Target, a MoaD/ThiS family protein from Bacillota: MQVRVKPVSYLKKYLPEGEKVMVKELTAPVTVAELLALCGFPEELQPLVTVNGRRKKLDYRVADGDEILIAPPAAGG

Starting antibody Fv: VH: QVQLQQPGAELVKPGASVKLSCKASGYTFTDFTMHWVKQRPGRGLEWIGRIFIELDAVKYNEKFKSKATLTVDKPSSTAYMQLSSLTSEDSAVYYCARDLRGFPPSMAYWGQGTTLTVSS VL: QAVVTQESALTTSPGETVTLTCRSSTGAVTIANLANWVQEKPDHLFTGLIGGTTNRFPGVPARFSGSLIGDKAALTITGAQTEDEAIYFCALQYRYTPVFGGGTKLTVL

Predicted starting complex, target first:
Amino acid sequence: MQVRVKPVSYLKKYLPEGEKVMVKELTAPVTVAELLALCGFPEELQPLVTVNGRRKKLDYRVADGDEILIAPPAAGG
Amino acid sequence: QVQLQQPGAELVKPGASVKLSCKASGYTFTDFTMHWVKQRPGRGLEWIGRIFIELDAVKYNEKFKSKATLTVDKPSSTAYMQLSSLTSEDSAVYYCARDLRGFPPSMAYWGQGTTLTVSS
Amino acid sequence: QAVVTQESALTTSPGETVTLTCRSSTGAVTIANLANWVQEKPDHLFTGLIGGTTNRFPGVPARFSGSLIGDKAALTITGAQTEDEAIYFCALQYRYTPVFGGGTKLTVL
Repeated sequence: MQVRVKPVSYLKKYLPEGEKVMVKELTAPVTVAELLALCGFPEELQPLVTVNGRRKKLDYRVADGDEILIAPPAAGG
Repeated sequence: QVQLQQPGAELVKPGASVKLSCKASGYTFTDFTMHWVKQRPGRGLEWIGRIFIELDAVKYNEKFKSKATLTVDKPSSTAYMQLSSLTSEDSAVYYCARDLRGFPPSMAYWGQGTTLTVSS
Repeated sequence: QAVVTQESALTTSPGETVTLTCRSSTGAVTIANLANWVQEKPDHLFTGLIGGTTNRFPGVPARFSGSLIGDKAALTITGAQTEDEAIYFCALQYRYTPVFGGGTKLTVL
């Protein structure tokens, strides 16, 4: 199965050089939390996640063809 | 070019503390995670912990929680590991290692290691 | 606590394909264990090879590949060379803590 992961804003620094999206090939469904680790996002970052335009929690299991957006956490200021 | 520079050797007495350094160059220091690893002959490698430098966020191997303290000095691009209450069991080679952008957490680029000798 | 097990030693010949394995005491190794392979050469020279089970680091020769084989992580060297004689460590992540295996001494004769 395949998912597309797009970090935005200052999180684009987690992208490999010259890439605008991470394409992850998966042998089984993983949670959003597991996917973030596979993409190299530290646990402490705690980003906002949308899947196909809808906000999802860390325990959501991704499906084939999911489009995942990773955004900075909402700022208090 | 990524470089992690560590002193070659440190000699210390039992009961003392030591602060080991890892000076980084050739990249933006705060964008990465720094790992620390212990190597003793015949004992293989042990992961001590890592610091996510941008947020000063540290995780430790439970075995090393009361032994090691990880810090950084961002202006000098230097990572530090302080080891306290030294015993002969702390005699080892200690490495810093950096991850890669866009890869899962991993130890990709390694320093040459500091040989710590705790001598009574 | 989790124990990570590797072959203590393997021998191969130049041009042969050799596979090193990395087993978890907790069960089958999965992609979530984020297997990391590193090479140690004499004078404590460590070089990262593979991260995230399959991802070869920049500059690592294409003859090195990482995979899952059965219930283990594996490092395969396709067409081994004499300079590949080294100690190879794997690390598996458990709850954000990497645990190293004991290392495999690869001899190339």

The site spanned target K13 to E17, nearby strand residues including K24, and the helices and loop from E34 to L45. It offered nonpolar surface at Y14, L38 and P42, flanked by charges at K13, E43 and E44. Antibody residues are marked VH or VL and numbered sequentially along each chain; unmarked residues are the target's. Each mutant was compared with the parent sequence, the best design up to that point. All structures and binding effects were computed, and experiments might show otherwise.

VH R50W replaced a CDR-H2 arginine that formed a salt bridge with target E44. If this change was made, the antibody was predicted to bind worse. No reliable pose emerged, possibly because a bulky, neutral indole could not pair with the carboxylate.

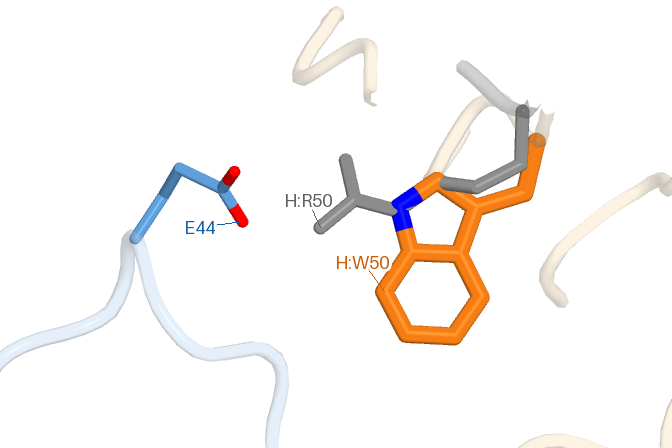
VH R50W near target E44, with the old side chain gray, the new one orange and target residues blue. Only one of the repeated predictions is pictured each time, with dashes for its possible hydrogen bonds; only those that persist from model to model count as bonds in the text.

VH P105F altered a CDR-H3 proline that only grazed target A37 and G40. Were the antibody to take on this change, the expected result would be a loss of binding. The mutant could not be placed with confidence. Proline may have mattered for loop shape, or phenylalanine may have lacked room.

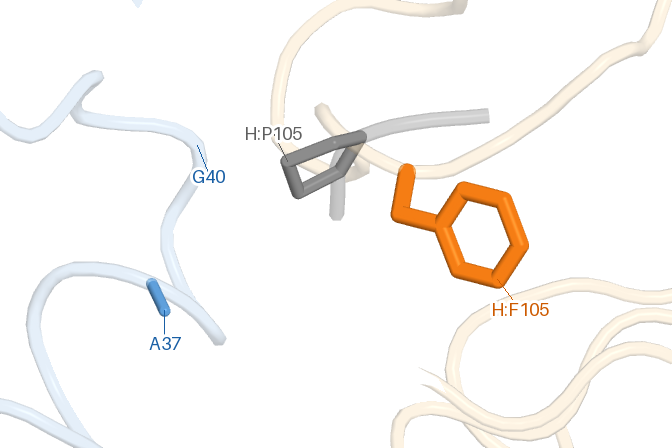
VH P105F near target A37 and G40.

VL Y96D changed a CDR-L3 tyrosine lying against target E43. Once it was in the sequence, predicted affinity was about the same, and the parent sequence was retained. The aspartate brought a like charge close to E43, while VH F52 gained contact with L45 and VH G102 a backbone hydrogen bond to K24. These gains may have offset the repulsion.

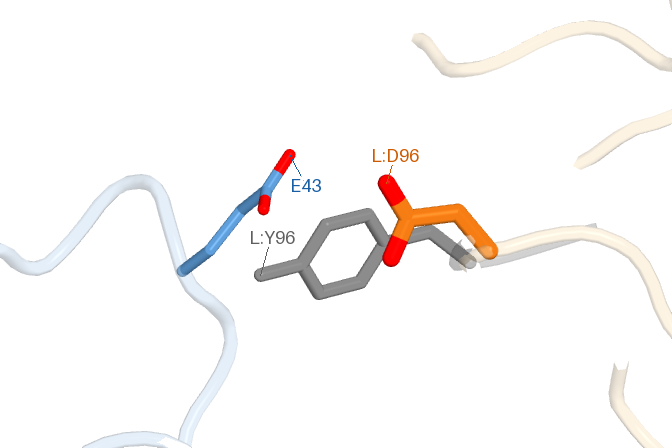
VL Y96D near target E43.

VL L34Y replaced a CDR-L1 leucine that rested on target L38. For this antibody, the change helped predicted binding, and the mutant became the parent sequence. Tyrosine kept the L38 contact, reached A37 and hydrogen-bonded to the backbone of E34, suggesting that a longer, polar-tipped ring suited this helix. Elsewhere, several nonpolar contacts formed, while the VH G102 bond to Y14 and the VL Y96 contact with E43 were lost.

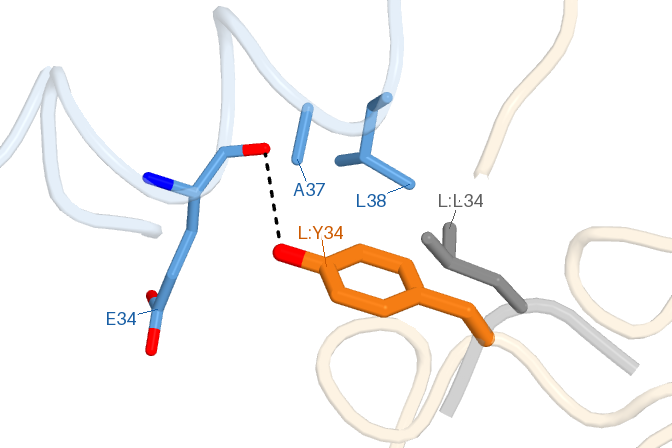
VL L34Y beside target E34, A37 and L38.

VL A32L enlarged a CDR-L1 alanine that touched target E34. As a variant of the parent sequence, it was a stronger binder in the model and was carried forward. Leucine touched both E34 and L38, probably covering more of the helix's nonpolar surface. Contacts with A37 and V30 disappeared, but VH F52, VH E54 and VH G102 all engaged Y14.

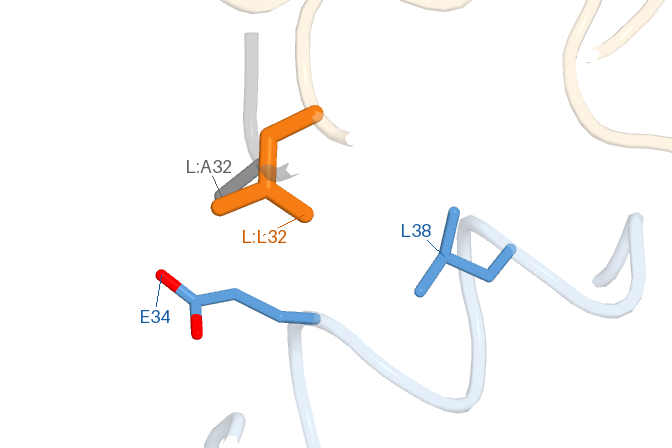
VL A32L beside target E34 and L38.

VH R101D reversed the charge of a CDR-H3 arginine that hydrogen-bonded to the backbone of target K13 and lay along K13 and Y14. It rendered the antibody far less potent at binding, as modelled. No dependable pose was found. A short carboxylate presumably could neither match arginine's reach nor donate its hydrogen bond.

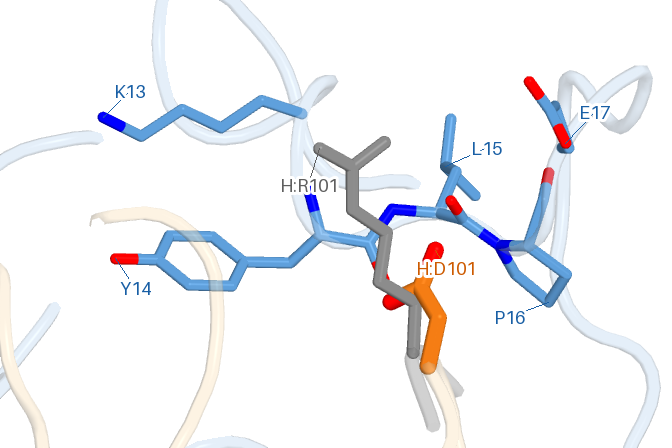
VH R101D laid onto the parent sequence's pose, with target K13, Y14, L15, P16 and E17.

VH R101Y put a ring in place of the same arginine, with its K13 and Y14 contacts. With this change, the antibody was predicted to bind far worse. Tyrosine touched Y14 but not K13, and VH F52 lost its own Y14 contact. Bulk apparently could not substitute for a flexible hydrogen-bond donor.

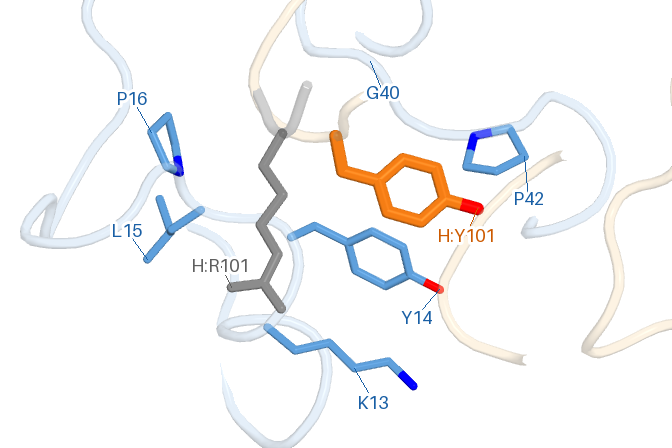
VH R101Y with target K13, Y14, L15, P16, G40 and P42.

VH L55V shortened a CDR-H2 leucine that packed against target E44 and L45. The computed result was a loss of binding. Valine just brushed E44 and no longer met L45, so it was probably too short for this surface.

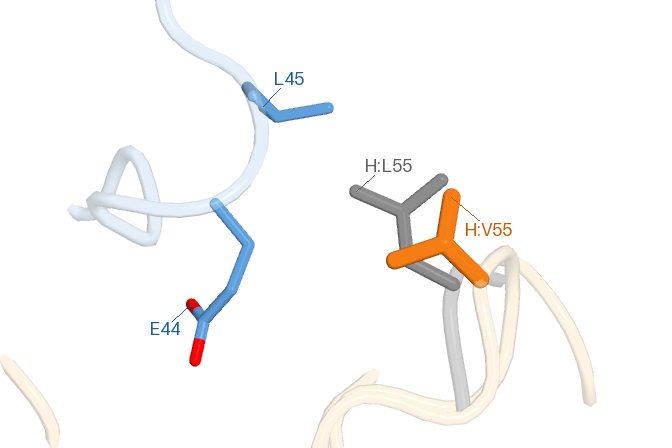
VH L55V near target E44 and L45.

VH G102L added a side chain to a CDR-H3 glycine whose backbone hydrogen-bonded to target K24 and to the backbone of Y14. With leucine in the sequence, predicted affinity was far lower. It touched Y14, L15 and P16, but both bonds vanished, as did the backbone bond from VH F103 to G40. The side chain likely kept the loop's main chain from approaching the target closely.

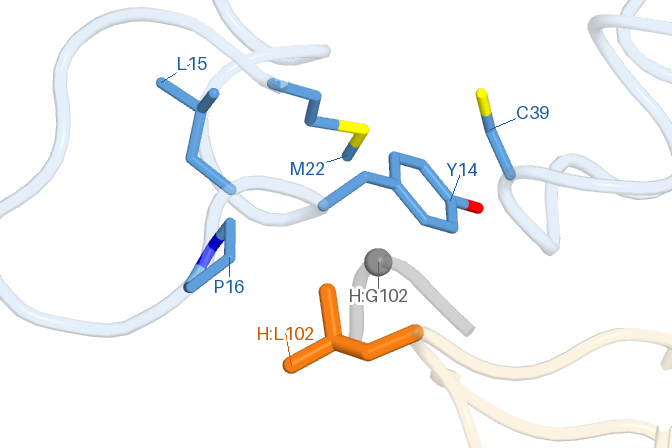
VH G102L with target Y14, L15, P16, M22 and C39.

VL Y34L reverted the tyrosine, which by then contacted only target L38. The reversion hindered predicted binding. Leucine still met L38, but hydrogen bonds from VH E54 to Y14 and from VH F103 to G40 were lost. The local contacts did not explain the result; tyrosine may have helped to seat the whole interface.

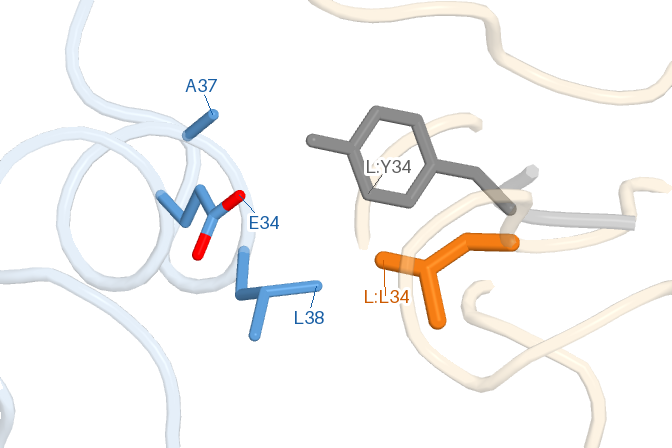
VL Y34L beside target E34, A37 and L38.

VH E54G removed a CDR-H2 glutamate that formed a salt bridge with target K13 and a hydrogen bond with Y14. The mutant was predicted to be about as effective a binder as the parent sequence, which stayed in place. Glycine scarcely reached Y14, and the VH G102 bond to Y14 was also lost. The glutamate's interactions may have added little because water competed for them.

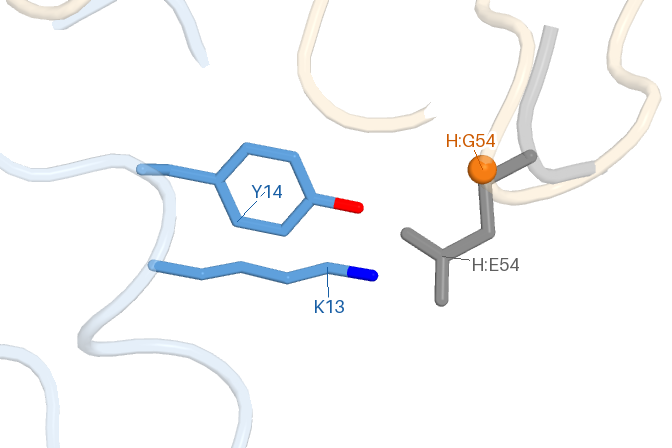
VH E54G near target K13 and Y14.

VH R101T placed a small polar residue where arginine held the backbone of target K13 and leaned on K13 and Y14. This made the antibody a less potent binder in the model. Threonine formed no lasting target contact, and VH F52, VH E54 and VH G102 all lost contacts with Y14. Together with the aspartate and tyrosine mutants, this suggested a need for arginine's combination of length, charge and hydrogen bonding.

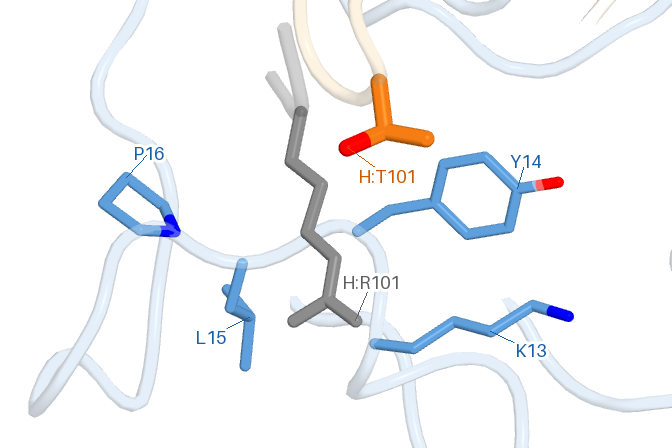
VH R101T with target K13, Y14, L15 and P16.

VH D31Y+F103M changed a CDR-H1 aspartate that touched and formed a salt bridge with target K13, and a CDR-H3 phenylalanine bonded backbone to backbone with G40. With both changes, the antibody was predicted to bind better, and this mutant became the parent sequence. Tyrosine lay against K13 without the salt bridge, methionine preserved the G40 bond, and VH G102 lost its bond to Y14. These contacts did not account for the gain, and neither change could be credited alone.

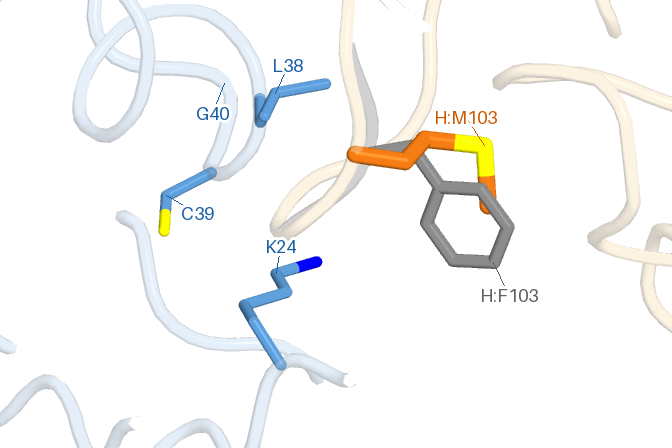
VH F103M with target K24, L38, C39 and G40.

VH P104L replaced a CDR-H3 proline seated on target L38. The expected result was a large loss of binding. Leucine kept that contact and added a backbone hydrogen bond to L38, but VL L32 lost L38, VH F52 lost L45 and VH L55 lost E44. Proline's rigid ring probably held the loop in a shape that let the neighbouring loops fit.

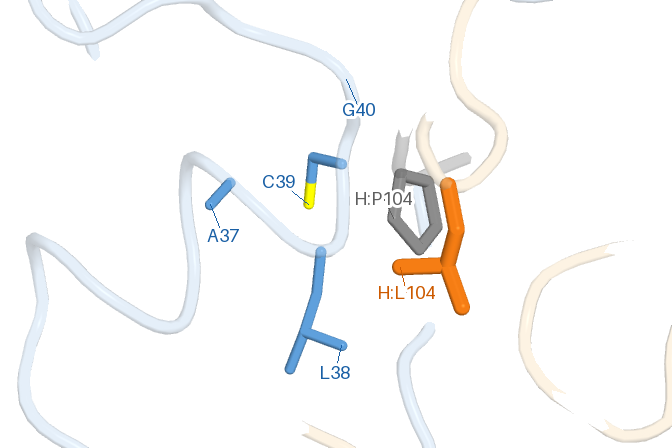
VH P104L with target A37, L38, C39 and G40.

VH Y31D+L55F changed the tyrosine resting on target K13 and the leucine contacting E44 and L45. Once both were in the sequence, computed affinity was lower. Aspartate restored the K13 salt bridge, and phenylalanine reached P42 as well as E44 and L45. However, VH F52 lost L45, VH K59 lost its packing against E43, and VH R101 lost a bond to the L15 backbone. The larger ring may have crowded its neighbours, but the two effects could not be separated.

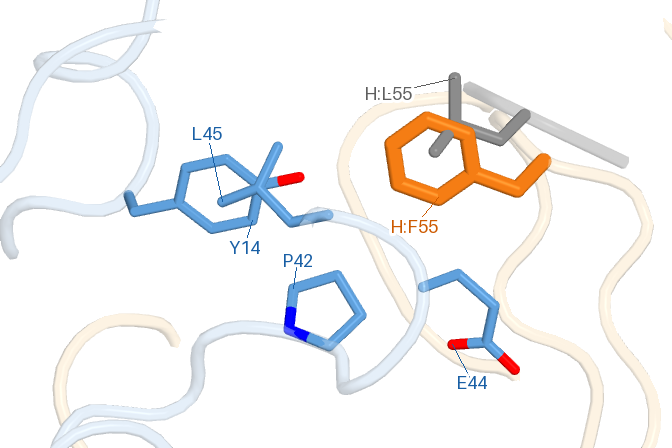
VH L55F with target Y14, P42, E44 and L45.

The best design carried VH D31Y+F103M and VL A32L+L34Y. It had a confidently modelled interface and was predicted to bind far better than the starting antibody.

Final sequence: VH: QVQLQQPGAELVKPGASVKLSCKASGYTFTYFTMHWVKQRPGRGLEWIGRIFIELDAVKYNEKFKSKATLTVDKPSSTAYMQLSSLTSEDSAVYYCARDLRGMPPSMAYWGQGTTLTVSS VL: QAVVTQESALTTSPGETVTLTCRSSTGAVTILNYANWVQEKPDHLFTGLIGGTTNRFPGVPARFSGSLIGDKAALTITGAQTEDEAIYFCALQYRYTPVFGGGTKLTVL

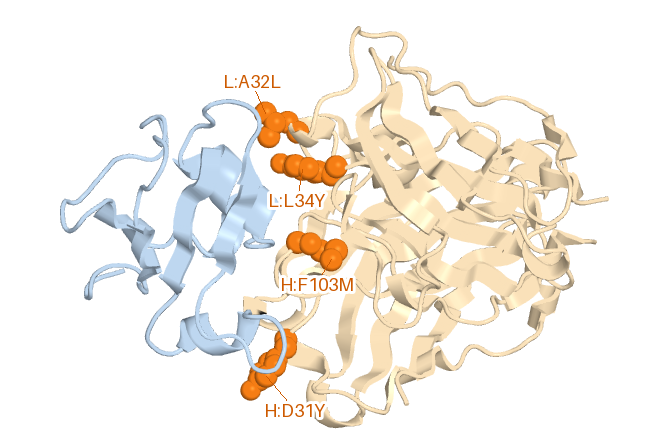
The final complex, with the target pale blue, the antibody pale orange and side chains differing from the start as orange spheres.

For this target, the predictions favored substantial side chains over the L38 helix, with leucine at VL 32 and tyrosine at VL 34. In CDR-H3, they favored arginine at VH 101, which in the final model bonded to the K13 and L15 backbones and paired with E17. They also favored glycine at VH 102 and prolines at VH 104 and 105. Tyrosine at VH 31 and methionine at VH 103 were supported only as a pair.

Around target E44 and L45, the predictions favored arginine at VH 50 and leucine at VH 55, flanked by the untested VH F52 on Y14, P42 and L45 and VH K59 on E43. VH 54 and VL 96 each tolerated the one change tried. The changes to avoid were replacing either arginine, shortening VH L55, and putting bulky residues in place of the CDR-H3 glycine or prolines, even where they added contacts.